Client: The site on this bacterial HicB family antitoxin, from a type II toxin-antitoxin system, mixes acidic side chains with aromatic rings and exposed backbone. How can a nanobody cover the greasy parts while satisfying the polar ones?

The target is: MDYVAKVSREGSQWLVEFPDCPGCATYGNSKAEAQAMAKEALDLWLESELAHGAVPPRPAYDSAKGWRITVEITLAMAIQLRWLREDRNLTQGQLAKMAGVSQQQIAKLERPGGNPTVKTLDAVGKALGMRFTGMFQAA

The starting nanobody is: QVQLQESGGGLVQAGGSLRLSCAASGSTFSIYSMGWYRQAPGKQRELVAVIFRGSTYYADSVKGRFTISRDNAKNTVYLQMDSLRPEDTAVYYCNAKTLAPKPAAYWGQGTQVTVSS

Modelled complex:
């Protein structure tokens, strides 16, 4: 799950902004530093939104000149689950019943820092009419 | 550490105005973004406005009615709220983001804004 960053130069600094994530911005004194700071800023911004009860915005901005910044995988899974449940107008309790798990398990899956099992992701995905497919790919 | 203190909340009639202030103290040199969020009872906290190096962003629900500004000498951010509506009723939270030593977010305790019809 990627967001595209808008990048610009201000003097010797590299400024990085995420158009889809209002107020998510950072800078670096080199391209490499700015890329590293962009990753940390994006993950922190999305984590903060999710932890404080907001539904994180979906990636919509795309630009060939922008940087694709990948969200941390466990955070990305929590956000995608929240989006899928919200799209279906389901409560956490309703999804839990459909998936054969506790509401507390759904709540944990939708929080930052979750580490769900593949079995749990498969069960919840099936309840949402989705297939969870995990395959290793070359980096 | 950064500490944030909001002020300026209160009761106002629809169509009225309020100005919120948020003073930052502590290790403020690393703040690169300040903003306002709001949360009504039983609802999710939502972004209202953000200022980053003079650039501003506003939620669609407040565009044209609210204005964020920053006084760097006072380490203070303001939210001028005009043409207030009952749906603007919420606790308003100041937010600041720092970059060093790691990215972090800081929150104020909140100030109540109540807009009566």
């Amino acid at each position: 799950m990627d967001y595209v960053a808008k990048v610009s130069r201000e003097g010797s600094q590299w400024l990085v902004e995420f158009p889809d994530c209002p107020g998510c911005a950072t800078y670096g004194n080199s391209k490499a530093e700015a890329q590293a700071m962009a990753k940390e800023a994006l993950d922190l911004w999305l984590e903060s939104e999710l932890a404080h009860g907001a539904v994180p915005p979906r990636p919509a901005y795309d630009s060939a000149k922008g940087w694709r910044i990948t969200v941390e995988i466990t955070l990305a899974m929590a956000i995608q689950l929240r989006w899928l449940r919200e799209d279906r107008n389901l409560t956490q309790g309703q999804l839990a019943k459909m998936a054969g798990v506790s509401q507390q398990q759904i709540a944990k899956l939708e929080r930052p820092g979750g580490n769900p099992t593949v079995k749990t992701l498969d069960a919840v995905g099936k309840a949402l009419g989705m297939r969870f497919t995990g395959m290793f790919q070359a980096a | 550490q950064v500490q944030l203190q909001e002020s300026g909340g209160g009761l106002v009639q629809a169509g009225g105005s309020l100005r919120l202030s948020c003073a930052a103290s502590g290790s403020t040199f690393s703040i690169y973004s300040m903003g306002w969020y709001r949360q009504a009872p039983g609802k999710q906290r939502e972004l209202v406005a953000v200022i980053f190096r003079g650039s501003t962003y506003y939620a669609d629900s407040v565009k044209g009615r609210f204005t964020i500004s920053r006084d760097n000498a006072k380490n203070t951010v303001y939210l001028q709220m005009d043409s207030l509506r009952p749906e603007d009723t919420a606790v308003y939270y100041c937010n600041a983001k720092t970059l060093a030593p790691k990215p972090a977010a800081y929150w104020g305790q909140g100030t109540q804004v109540t807009v009566s019809s």

Consultant: That takes matching shape and chemistry residue by residue. None of these binders has been made or tested, so all structures and binding effects are predictions. Numbering runs sequentially along each chain, not by an antibody scheme. Every edit is to the binder, and the parent sequence is the best design so far.

Client: How does R to K at position 53, with Y to Q at position 57, compare with the starting sequence?

Consultant: Predicted affinity matches closely, so neither edit is kept. Binder R53 forms a salt bridge with target E10 and rests on L15, whereas lysine hydrogen-bonds to target Q13 and lies against Y27. At 57, contact with target P22 gives way to hydrogen bonds with E17 and the G23 backbone. Binder Q44 also gains a bond to the target's V55 backbone, while binder Y37 loses one to E49. These exchanges may cancel.

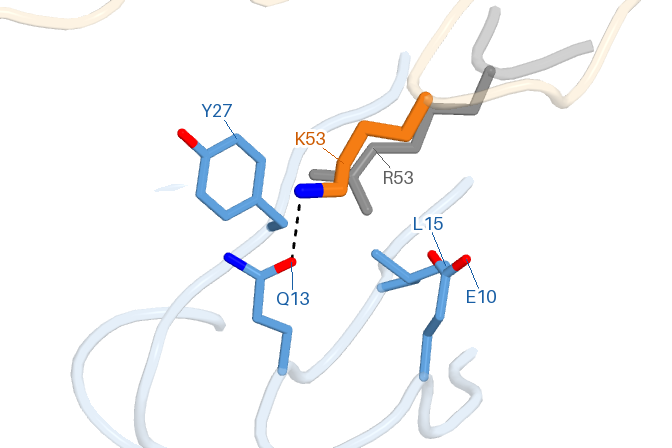
R to K at position 53, with the old side chain gray, the new one orange, and target E10, Q13, L15 and Y27 blue. Each close-up shows one of several predicted models, with close polar atoms joined by dashes; some don't hold up in repeat predictions, and the text doesn't count them.

Client: Rank V to I at position 50 against the parent sequence.

Consultant: The parent is predicted to bind more strongly. Binder V50, in CDR2, only grazes target P22 and G23. The mutant cannot be placed reliably, so crowding by the extra carbon is just a guess.

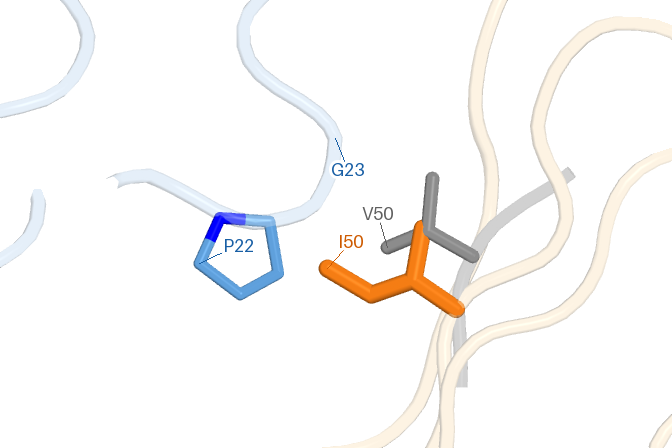
V to I at position 50, beside target P22 and G23.

Client: Does Y to R at position 57 strengthen or weaken binding?

Consultant: It is predicted to weaken it. A CDR2 ring lying against target P22 becomes a flexible, charged chain. That may suit proline poorly, but the new contacts are uncertain.

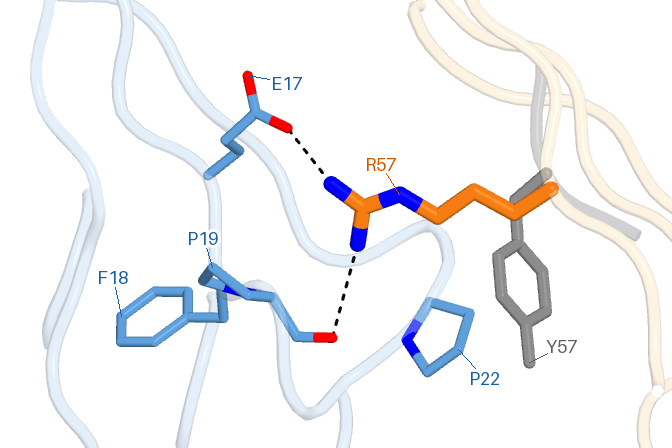
Y to R at position 57, with target E17, F18, P19 and P22.

Client: Would F to L at position 52, with Y to P at position 57, be worth keeping?

Consultant: No, modelled binding declines. CDR2 loses two aromatic rings, one against target E17 and A25, the other against P22. There is no dependable model of this complex, and neither edit can be blamed alone.

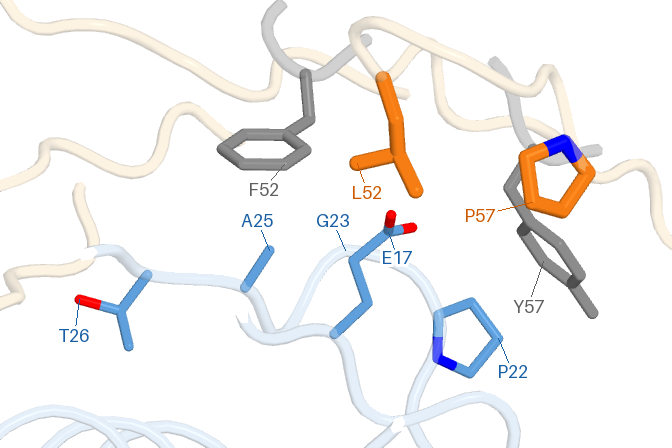
F to L at position 52 and Y to P at position 57, with target E17, P22, G23, A25 and T26.

Client: Does S to H at position 33 improve or worsen binding?

Consultant: It worsens predicted binding. Binder S33, in CDR1, just brushes target G23. Histidine may be too bulky there, though its placement is unresolved.

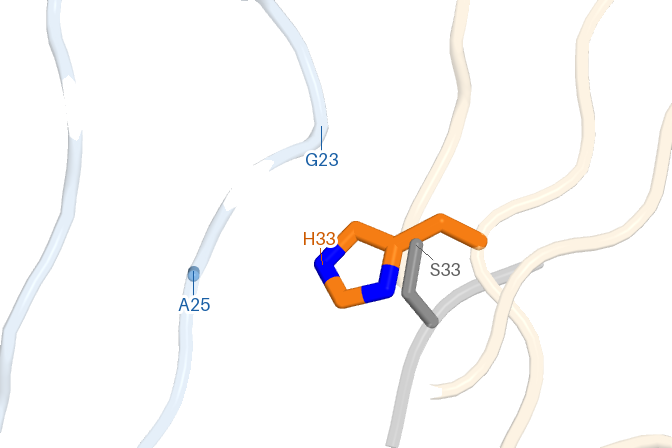
S to H at position 33, near target G23 and A25.

Client: Suppose I claim that Y to Q at position 57 alone makes a better binder. Do you agree?

Consultant: I disagree; it is predicted to be about equal, and the parent stays. Glutamine trades contact with target P22 for a hydrogen bond to the G23 backbone, which may compensate. Again, binder Q44 gains its bond to target V55 and binder Y37 loses its bond to E49.

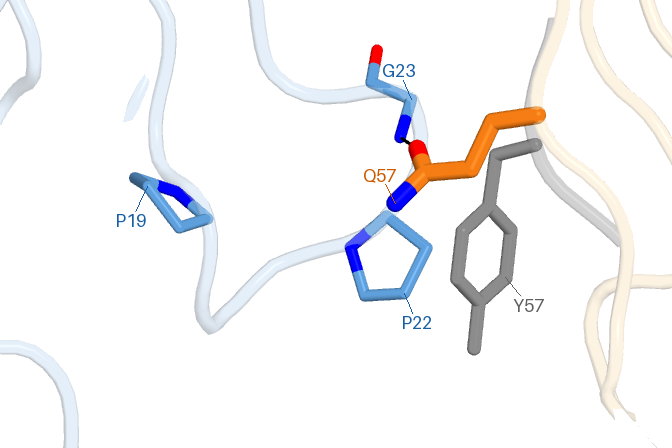
Y to Q at position 57, with target P19, P22 and G23.

Client: How does S to D at position 33, with Y to W at position 57, compare?

Consultant: It falls short of the parent in predicted affinity. A charge replaces the serine near target G23, and a larger ring replaces the tyrosine on target P22. Without a trustworthy arrangement for the mutant, the contacts cannot explain the loss.

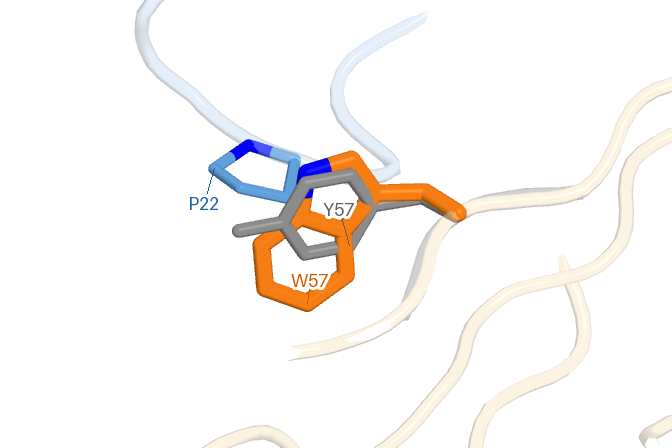
Y to W at position 57 beside target P22, with the mutant laid onto the parent's pose.

Client: Which binds more strongly, the parent or the mutant with K to Y at position 97?

Consultant: The mutant appears far stronger in the predictions and becomes the parent sequence. Both side chains, in CDR3, lie against target W45, but a flat aromatic ring probably complements tryptophan better than a flexible, charged chain does here. Binder S33 also gains a hydrogen bond to the target's G23 backbone.

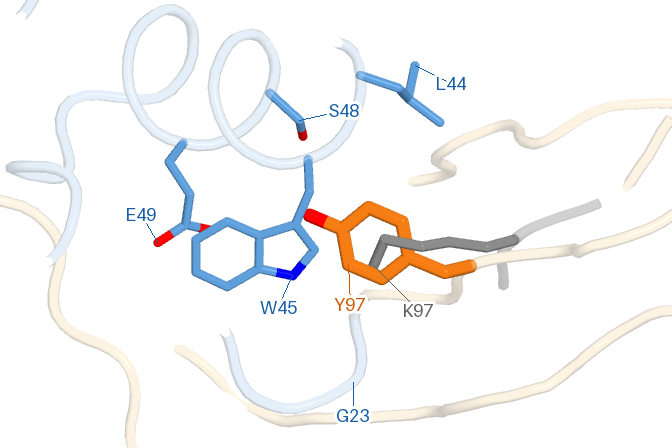
K to Y at position 97, with target G23, L44, W45, S48 and E49.

Client: Is S to T at position 33 expected to strengthen or weaken binding?

Consultant: It is expected to weaken it greatly. Threonine still touches target G23 but loses serine's hydrogen bond to that backbone, and a new contact between binder A105 and target L44 does not make up for it. The added methyl may turn the hydroxyl away.

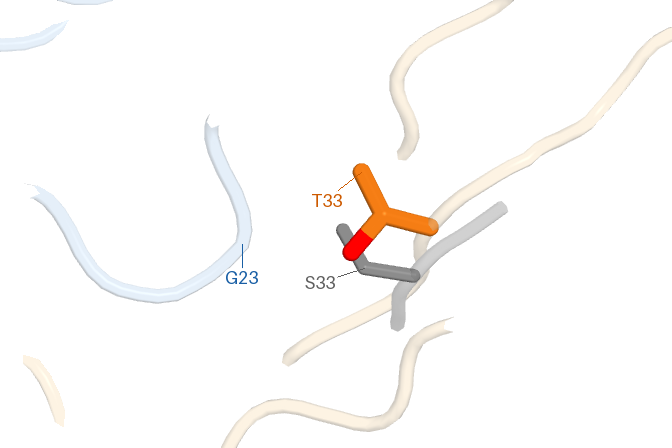
S to T at position 33, beside target G23.

Client: Would Y to M at position 57 be worth adopting?

Consultant: No, computed binding drops sharply. Both residues contact target P22, so the contacts alone do not explain it. Perhaps methionine offers neither tyrosine's flat face nor the hydrogen bond glutamine makes on the earlier parent.

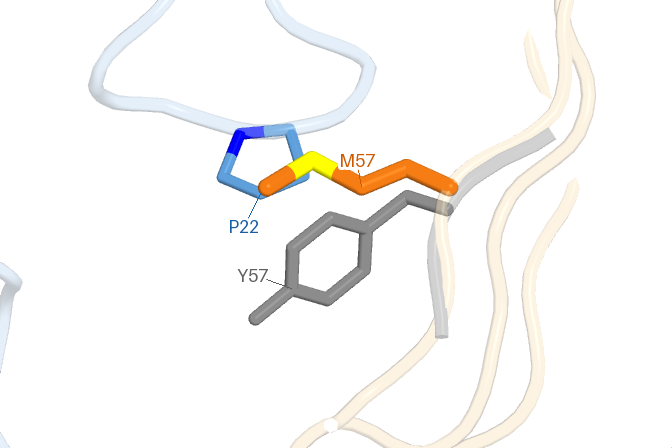
Y to M at position 57, beside target P22.

Client: Can you tell me whether Y to I at position 32 improves or worsens binding?

Consultant: It improves predicted binding and is carried forward. In the parent, this CDR1 tyrosine hydrogen-bonds to target E17 and touches A25. Isoleucine gives up that bond but nestles against target A25 and Y27, while binder F52 gains contact with E17. A branched, nonpolar side chain seems to fit this strand surface better.

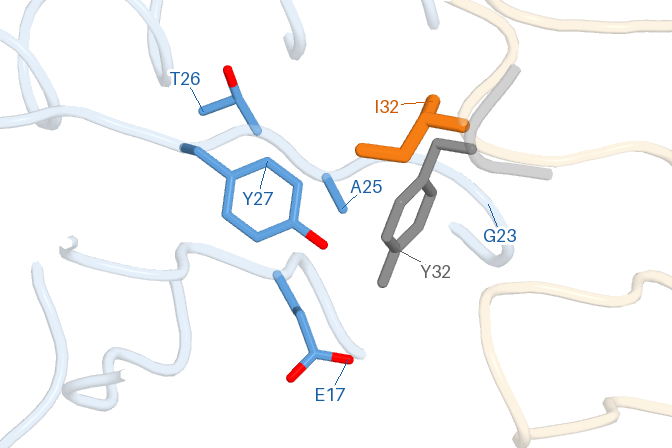
Y to I at position 32, with target E17, G23, A25, T26 and Y27.

Client: R to K at position 53, now alone, makes a better binder. Agree or disagree?

Consultant: Disagree; predicted binding is about equal, so arginine stays. Both residues form a salt bridge with target E10, and both touch and hydrogen-bond to target Y27. Either long, positive side chain apparently serves.

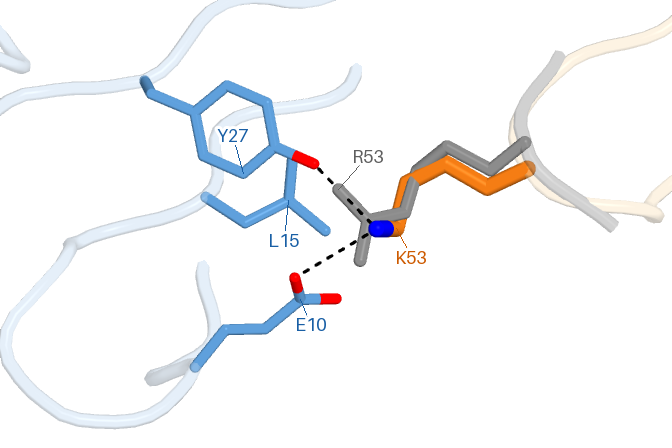
R to K at position 53, with target E10, L15 and Y27.

Client: How does V to I at position 50 compare on the current parent?

Consultant: It falls far short in predicted affinity. Valine now sits against target P22, and so does isoleucine, leaving no obvious cause. Losses on two different parents suggest little room for a larger group.

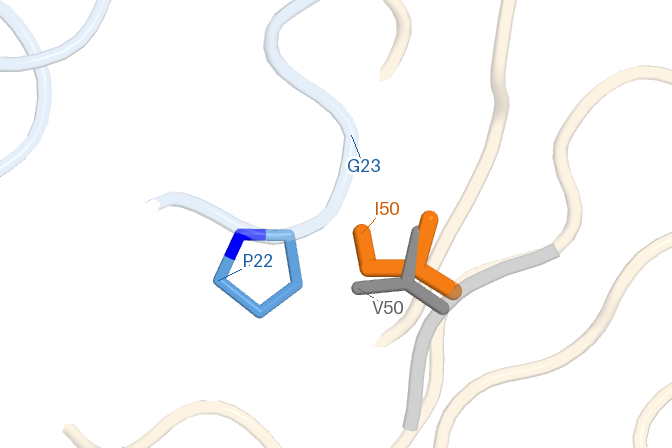
V to I at position 50, near target P22 and G23.

Client: Rank I to H at position 32, with V to S at position 50, against the parent.

Consultant: The parent is predicted to bind far more strongly. Histidine replaces packing against target A25 and Y27 with a hydrogen bond to the A25 backbone, while serine leaves target P22 and only skims G23. Binder S33 loses its hold on G23, and binder Y37 its packing against E49. In return, binder R45 bonds to target H52, and binder F52 reaches target T26 and Y27. Lost nonpolar contact may outweigh these gains, but the edits cannot be separated.

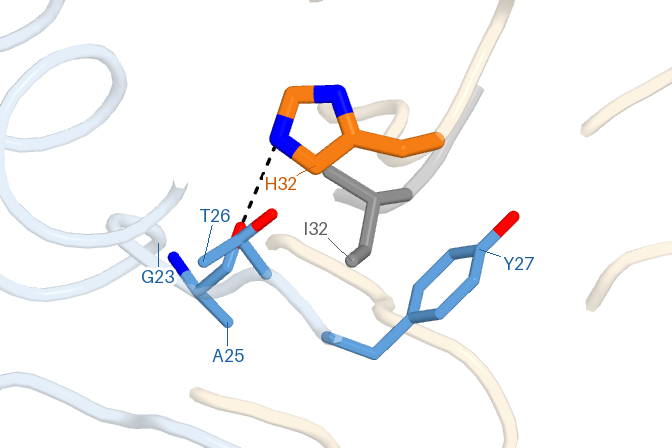
I to H at position 32, with target G23, A25, T26 and Y27.

Client: Does F to Y at position 52, with L to Y at position 99, strengthen or weaken binding?

Consultant: The pair is predicted to strengthen it, and both are kept. Binder Y52 retains contact with target E17 and A25 and adds a hydrogen bond to E17, as a hydroxyl beside a carboxylate can. Binder Y99, in CDR3, covers target T26 and Y27 as leucine does. Binder Q44 also gains a hydrogen bond to target R82. Neither edit earns the credit alone.

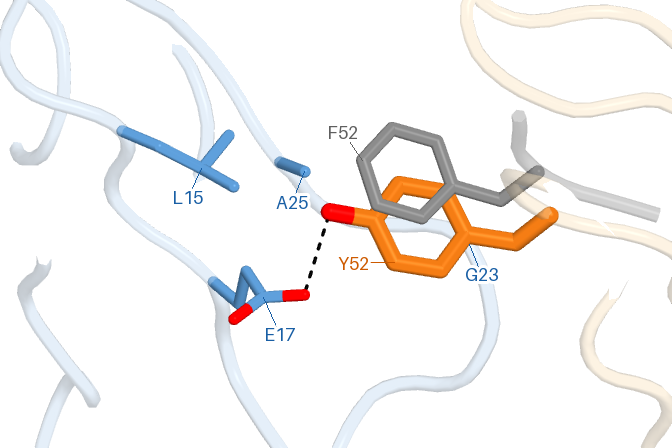
F to Y at position 52, with target L15, E17, G23 and A25.

Client: Which design is best overall?

Consultant: The one carrying I32, Y52, Y97 and Y99. It is predicted to bind far better than the start, with a confidently modelled interface.

Its sequence is: QVQLQESGGGLVQAGGSLRLSCAASGSTFSIISMGWYRQAPGKQRELVAVIYRGSTYYADSVKGRFTISRDNAKNTVYLQMDSLRPEDTAVYYCNAYTYAPKPAAYWGQGTQVTVSS

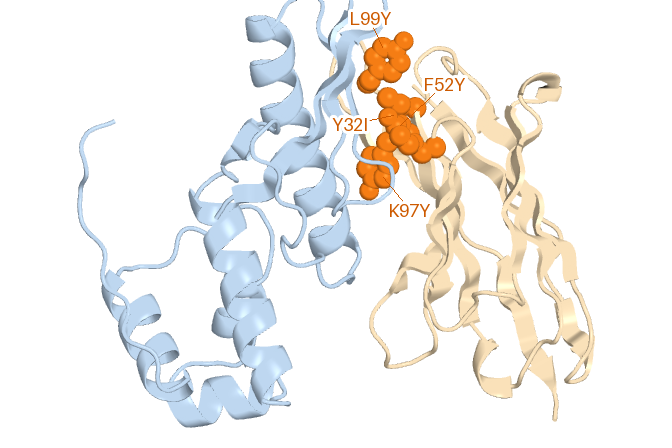
The whole final complex, with the target pale blue, the binder pale orange, and side chains that differ from the start as orange spheres.

Client: What does this target want from a binder?

Consultant: The predictions favor tyrosine at 97 against target W45 most clearly, followed by nonpolar isoleucine at 32 against A25 and Y27. They favor tyrosines at 52 and 99 as a pair, facing target E17 and T26 respectively, and accept arginine or lysine at 53 beside E10.

Around the target's P22 and G23 loop, they favor a small hydrogen-bonding serine at 33, compact valine at 50 and tyrosine at 57, where glutamine is tolerated on the starting sequence. Unedited binder residues complete the interface: Y37 meets target E49, R45 and W107 meet H52, L47 meets P22, and P103 rests on the helix from M37 to L44.

The predictions argue against enlarging 33 or 50, placing arginine or methionine at 57, or making 32 and 50 polar together.